Q: The target is a pentapeptide repeat-containing protein from Mesoplasma melaleucae: MKSIKGNLIVKNKLFKNAYLHDKKIYNSIFINCVFRNITFSAEFSKVKFKNCKFQSCIFEFDSEWRKIRFIECSFTKNLFFPKTFKHIYFKSNIFYKNLTSGNILENNKFVYKVKGIKDISQITWGDHY

The starting design is a 94-residue minibinder: LSKIIEIFLFLVEEDIGHSFSRKFREVLKIFVDLLERLLDYYERRAGRRASREERRMYREFRRFMREFSRNLERGERDPSLYDRVRDLYREARR

Here is the predicted structure of the unmutated complex.
């Protein structure tokens, strides 16, 4: 049975060394949070991450991500292979040394800024890290 | 389980099939560590429900990951590792 958490506003928090599973998080906003060594195995729907850092996280096979906005976030040394990754909006994000399984460009939108924006295709497997 | 093994098999293949740099092997090491962490979570979740065969596959997969990690640290390659991981992957798919 999944724990359901909605309408959260979380600011300036560090989450580390955890396995987040059997949860559904919706209609929530995370601002200036750091996720370090987190394994995401939960459902996220209608969630905004602003100025967040994802460091050595795993977006694993049972995680579902729908209608998510990532604004001014950084993603360092993460694995992306979620079950569902749809209607995701990326704006002004930085990606460094990430690995993804498959084409995450489908059904998702990327908006450039002049500095610090990297095309998500640069996080595919290979020398692009 | 079979999905994690598939990702690991891809990492082993990339190490064999490409002209690689020390930096690339450092990245591979990072991802192997992440996969081992994920395997630990899967084993814990499976616990009592895991069959004898599933437990055997967890042990074998962990052994292969540790072998690969040691090879990366020592600057070594074992060409037989790919085939062994591929066989385990095929077994896990049933």
């Amino acid at each position: 049975m999944k724990s359901i958490k909605g309408n959260l506003i979380v600011k300036n928090k560090l989450f580390k060394n955890a396995y987040l599973h059997d949860k559904k998080i919706y209609n929530s906003i995370f601002i200036n949070c750091v996720f370090r060594n987190i394994t995401f195995s939960a459902e996220f729907s209608k969630v905004k991450f602003k100025n967040c850092k994802f460091q050595s996280c795993i977006f694993e096979f049972d995680s579902e991500w729908r209608k998510i906005r990532f604004i001014e976030c950084s993603f360092t040394k993460n694995l992306f292979f979620p079950k569902t990754f749809k209607h995701i909006y990326f704006k002004s994000n930085i990606f460094y040394k990430n690995l993804t399984s498959g084409n995450i460009l489908e059904n998702n939108k990327f908006v450039y800024k002049v500095k610090g924006i990297k095309d998500i295709s640069q996080i595919t497997w290979g020398d692009h890290y | 389980l079979s999905k994690i093994i598939e990702i690991f098999l891809f990492l082993v293949e990339e190490d064999i099939g490409h002209s690689f740099s020390r930096k690339f092997r450092e990245v591979l090491k990072i991802f192997v560590d992440l996969l081992e962490r994920l395997l630990d979570y899967y084993e814990r979740r499976a616990g009592r429900r895991a069959s004898r065969e599933e437990r055997r596959m967890y042990r074998e997969f962990r052994r292969f990951m540790r072998e690969f990690s040691r090879n990366l640290e020592r600057g070594e390659r074992d060409p037989s590792l790919y085939d062994r991981v591929r066989d385990l992957y095929r077994e896990a798919r049933r």

Where do they meet?

A: The binder's second helix lies across the target's strands and loops. Its middle covers target Ile58, Leu79 and Leu99, and its later turns reach target Tyr19, Asn37, Glu60 and Asp62. The first helix adds contacts with target Phe61 and Phe81. All structures and binding outcomes here are computer predictions, not measurements.

Q: Binder Arg37, in the second helix, hydrogen bonds to target Asn37 and the Ser56 backbone, and touches Ile58. What does Arg37Phe do?

A: Predicted affinity is lower than for the starting design, and the binder cannot be placed reliably. A phenyl ring cannot make arginine's hydrogen bonds, which probably accounts for the loss.

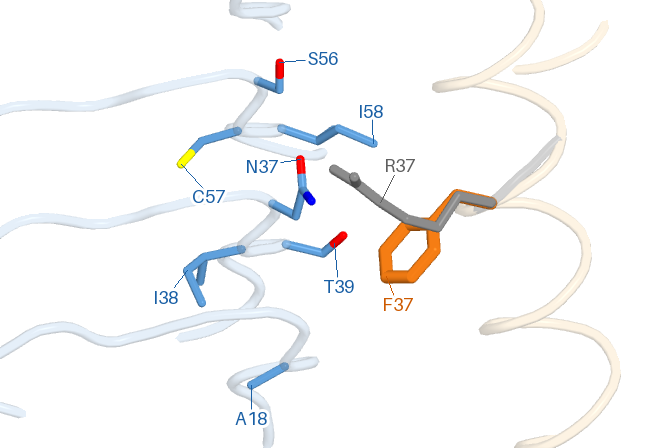
Arg37Phe is overlaid on the earlier pose near target Asn37 and Ser56, with the old side chain gray, the new one orange and target residues blue. In every panel, a dashed line is a polar contact in that particular model; the text counts only contacts that most of the models share.

Q: On the same helix, Phe31 rests against target Leu79, Asn98 and Leu99. How does Phe31Val fare?

A: It is computed to be unfavorable, with an uncertain binding geometry. Valine is likely too short to cover the two leucines.

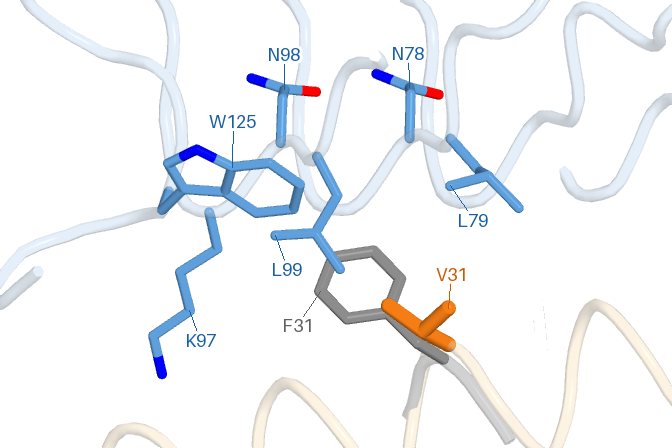
Phe31Val is shown beside target Leu79, Asn98 and Leu99.

Q: Farther along, binder Tyr42 hydrogen bonds to target Glu60. What about Tyr42Lys?

A: Predicted affinity is higher, making this the best design so far. Lys42 forms salt bridges with target Glu60 and Asp62 and touches Phe61. Binder Arg45 loses its own bridge to Asp62, and binder Val27 eases away from target Lys97. A positive charge reaching both carboxylates seems to outweigh those losses.

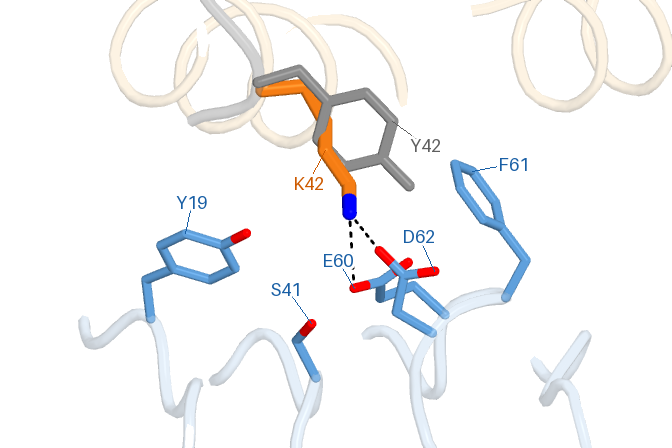
Tyr42Lys is shown with target Glu60, Phe61 and Asp62.

Q: With Lys42 carried forward, Phe10 in the binder's first helix contacts target Ile123 and Trp125. What happens with Phe10Trp?

A: The mutation is computed to be unfavorable. Trp10 only grazes target Trp125, although binder Leu35 gains contact with target Phe81. The larger ring may fit poorly where phenylalanine sits.

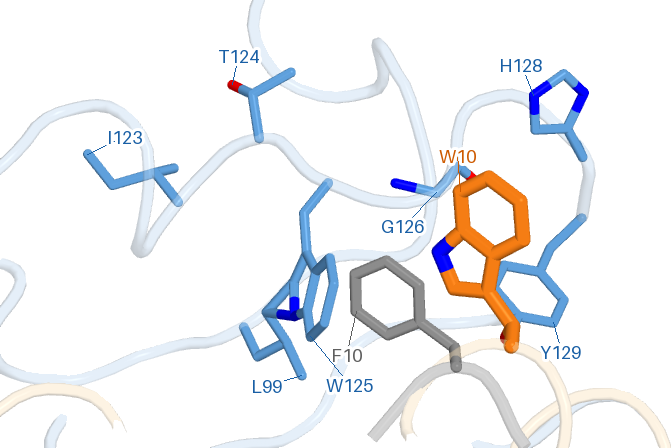
Phe10Trp appears near target Ile123 and Trp125.

Q: Binder Phe31 still meets target Leu79, Asn98 and Leu99. What does Phe31Val do alongside Lys42?

A: Predicted affinity is far lower than for the best design so far, and no dependable arrangement emerges. The new salt bridges apparently cannot make up for the lost aromatic surface.

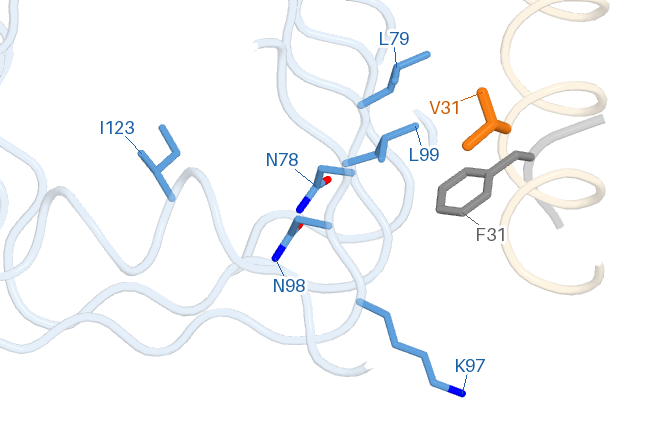
Phe31Val is drawn among target Leu79, Lys97, Asn98 and Leu99.

Q: A helical turn away, binder Leu34 sits against target Ser56, Ile58 and Leu79. How does Leu34Trp compare?

A: It is computed to be strongly unfavorable, leaving the binder's position unresolved. Leucine lies in the middle of the interface, where there is probably no room for an indole ring.

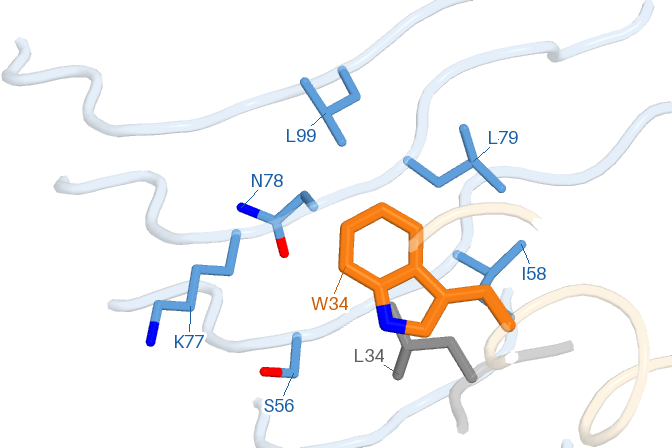
Leu34Trp is shown with target Ser56, Ile58 and Leu79.

Q: Binder Leu11 grazes target Leu99, and Val27 grazes target Lys97 and Ile123. Binder Leu38 contacts target Ile58, Glu60 and Phe81, while Tyr41 meets target Tyr19 and Thr39. What of Leu11Met + Val27Lys + Leu38Gln + Tyr41His?

A: Predicted affinity is much lower, with no trustworthy placement. A polar glutamine at the largely hydrophobic position 38 is a plausible cause, but the mutations' effects cannot be separated.

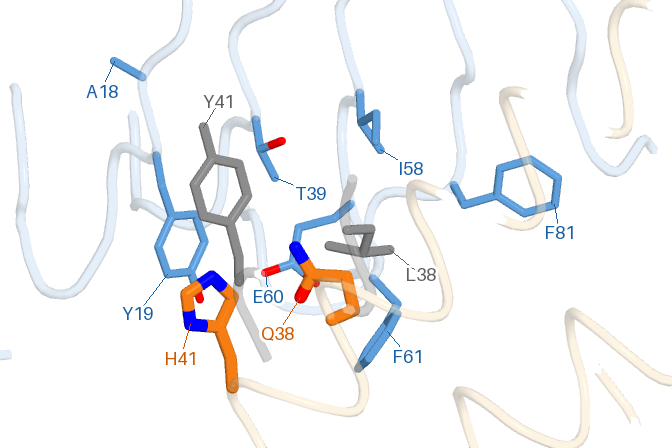
Leu38Gln and Tyr41His appear with target Tyr19, Thr39, Ile58 and Phe81.

Q: And Leu38Ser alone, replacing that leucine against target Ile58, Glu60 and Phe81?

A: This design is computed to be highly unfavorable, and its contacts are uncertain. Small, polar serine would leave Ile58 and Phe81 less covered, suggesting that position 38 needs nonpolar bulk.

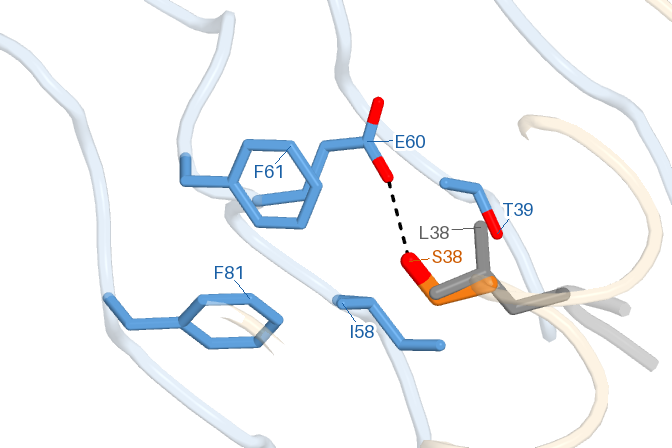
Leu38Ser is drawn beside target Ile58, Glu60 and Phe81.

Q: Binder Arg37 still hydrogen bonds to target Asn37 and the Ser56 backbone. What does Arg37Tyr give?

A: Far lower predicted affinity, without a settled binding mode. Tyrosine has a hydroxyl, but like phenylalanine it lacks arginine's flexible reach and multiple hydrogen bond donors, which this site seems to prefer.

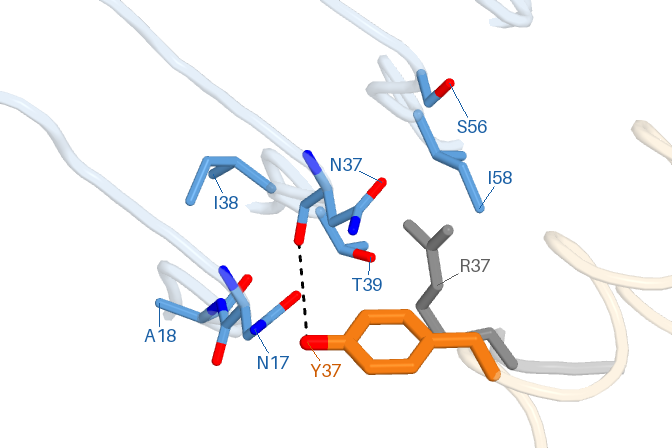
Arg37Tyr is shown near target Asn37 and Ser56.

Q: Lys23, early in the binder's second helix, has no persistent contact with the target. What about Lys23Glu?

A: It is computed to be favorable and joins Lys42 in the best design so far. Glu23 makes no lasting contact either, but the binder shifts: its Val27 meets target Trp125, and its Tyr41 touches and hydrogen bonds to target His21. Binder Leu38 loses target Phe81. The contacts do not explain how reversing this charge causes the shift.

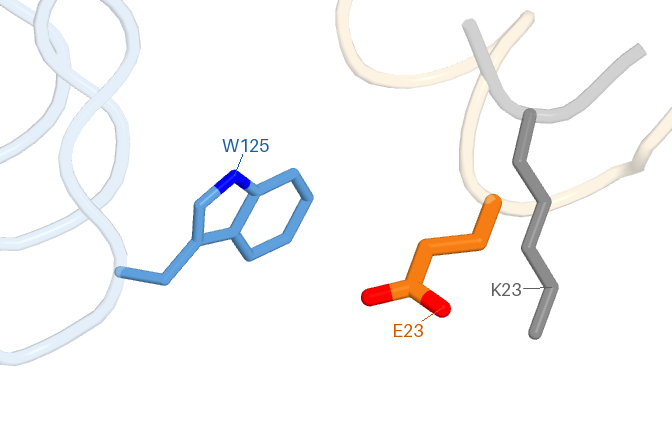
Lys23Glu is drawn with target Trp125.

Q: In that design, Glu6 on the binder's first helix touches target Ile117. How does Glu6Gly fare?

A: Predicted affinity is essentially unchanged, so Glu6 stays. Glycine gives up the contact, which suggests that it contributes little.

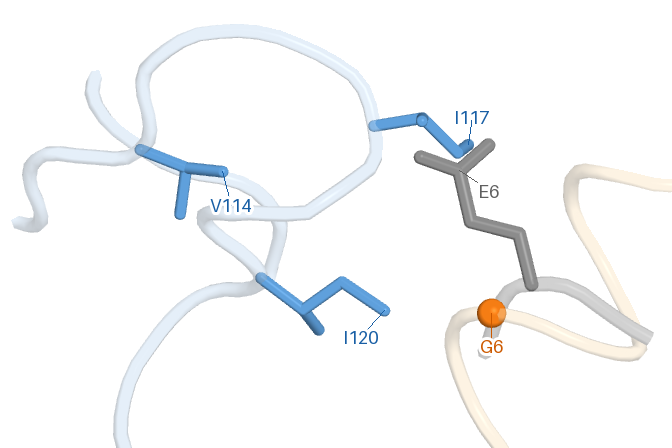
Glu6Gly appears near target Val114, Ile117 and Ile120.

Q: Binder Phe10 now touches target Ile120, and Glu23 has no regular partner. Binder Leu34 meets target Ser56, Ile58 and Leu79, and Arg37 keeps its hydrogen bonds. What follows from Phe10Met + Glu23Met + Leu34Phe + Arg37Phe?

A: The combination is computed to be very unfavorable, and the complex is poorly defined. Lost hydrogen bonds at 37 and crowding at 34 would fit the earlier designs, though neither is isolated here.

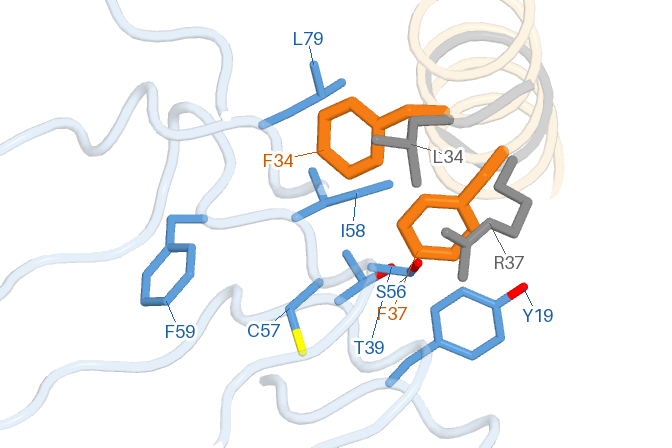
Arg37Phe and Leu34Phe are overlaid on the earlier pose beside target Ser56, Ile58 and Leu79.

Q: Leu35, in the binder's second helix, leans on target Leu79. What does Leu35Tyr do?

A: Predicted affinity is much lower. Tyr35 keeps Leu79 and adds target Phe81, and the binder moves, bringing its Phe24 to target Leu99 and its Leu38 to Phe81. However, binder Val27 loses target Trp125, and binder Tyr41 loses target His21. The bigger side chain may force a poorer overall fit despite its added contact.

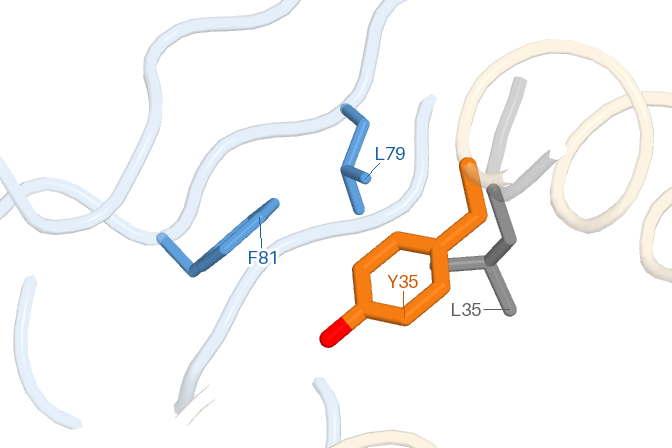
Leu35Tyr is shown with target Leu79 and Phe81.

Q: Binder Lys42 forms salt bridges with target Glu60 and Asp62. How about Lys42His?

A: That is computed to be strongly unfavorable. His42 retains only a hydrogen bond to Glu60. Binder Tyr41 loses its hydrogen bonds to target His21 and Ser41, while binder Arg45 gains one to target Tyr19. Histidine is mostly neutral, like the original tyrosine, so positive charge is probably what this acidic pair favors.

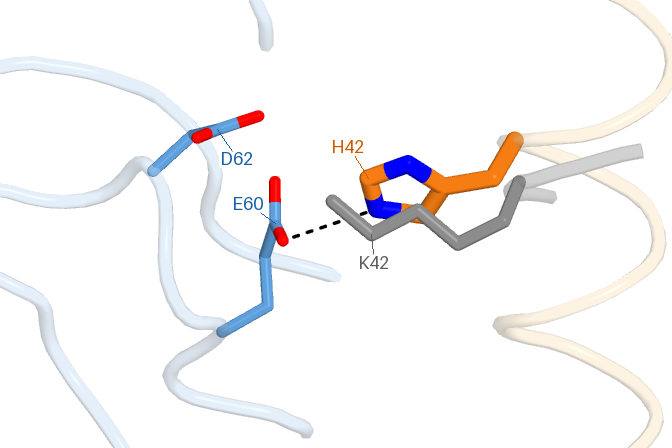
Lys42His is drawn beside target Glu60 and Asp62.

Q: Binder Glu6 touches target Ile117, and Ile30 touches target Lys77. Binder Leu34 meets target Ser56, Ile58 and Leu79, and Leu38 meets target Ile58 and Glu60. What about Glu6Ile + Ile30Leu + Leu34Ile + Leu38Gln?

A: Predicted affinity is far lower, and where the binder sits is unclear. Leu38Gln is a reasonable suspect given the serine result, but the other mutations, including the altered branching at 34, may contribute.

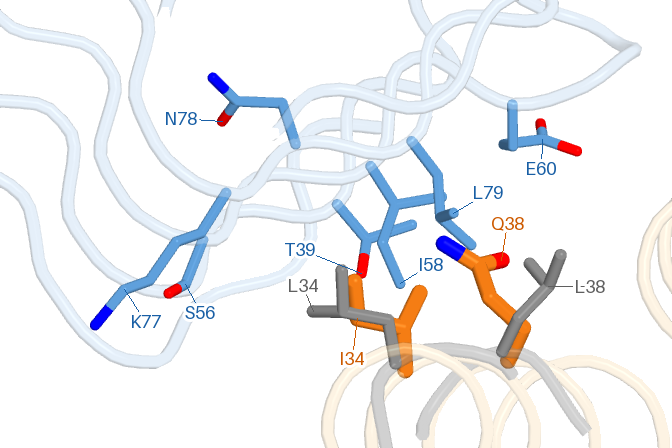
Leu38Gln and Leu34Ile are overlaid on the earlier pose near target Ile58, Glu60 and Leu79.

Q: In the binder's second helix, Leu28 has no stable target contact, Ile30 touches target Lys77, and Phe31 covers target Leu79, Asn98 and Leu99. Binder Tyr41 contacts target Tyr19 and Thr39 and hydrogen bonds to target His21 and Ser41. What does Leu28Ile + Ile30Ser + Phe31Trp + Tyr41Gln do?

A: It is computed to be favorable, and these mutations are kept. Trp31 holds phenylalanine's contacts, adds target Lys97 and Tyr112, and hydrogen bonds to the Lys97 backbone. Gln41 lies against target Tyr19 and Thr39, hydrogen bonding to the latter. Ser30 only brushes Lys77, and Ile28 remains without a partner.

The binder also shifts, so its Phe10 reaches target Tyr112 and Lys113, its Leu11 settles against target Leu99, and its Val27 leaves target Trp125. Tryptophan's broad ring and NH donor offer a plausible explanation, but no single mutation can take the credit.

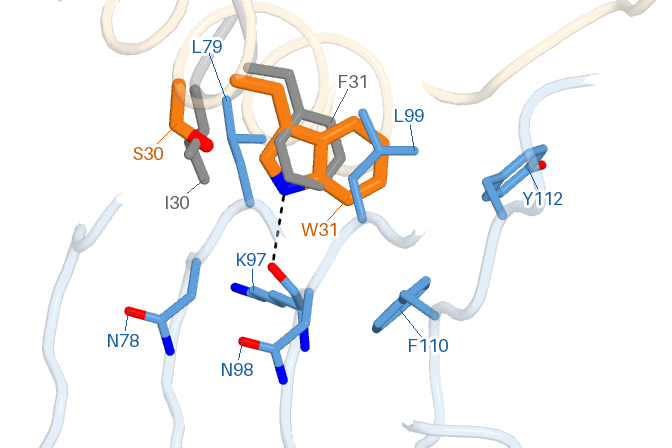
Phe31Trp and Ile30Ser appear with target Leu79, Lys97, Leu99 and Tyr112.

Q: Which design is best overall?

A: The one carrying Lys23Glu + Leu28Ile + Ile30Ser + Phe31Trp + Tyr41Gln + Tyr42Lys. Its predicted affinity is far higher than the starting design's, and its interface is modelled with confidence. Its sequence is: LSKIIEIFLFLVEEDIGHSFSREFREVIKSWVDLLERLLDQKERRAGRRASREERRMYREFRRFMREFSRNLERGERDPSLYDRVRDLYREARR

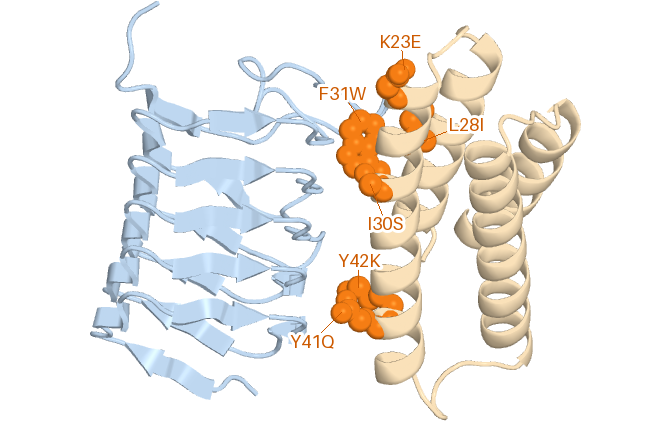
The whole final complex shows the target in pale blue and the binder in pale orange, with side chains that differ from the start as orange spheres.

Q: What does this target want from a binder?

A: The predictions favor a helix with a hydrophobic center over target Ile58, Leu79 and Leu99: a large aromatic at binder position 31 and leucines at 34, 35 and 38. Beside it, they favor Arg37 for hydrogen bonds to target Asn37 and Ser56, and Lys42 for the acidic pair Glu60 and Asp62.

In the best design, binder Gln41 hydrogen bonds to target Thr39, and binder Arg45 engages target Tyr19, His21 and Asp22. The first helix adds nonpolar contacts through Ile7, Phe10 and Leu11. Glutamate is favored over lysine at 23, for no evident contact reason.

The predictions argue against a small side chain at 31, bulky rings at 34 or 35, a polar residue at 38, aromatics at 37, tryptophan at 10, and losing the positive charge at 42.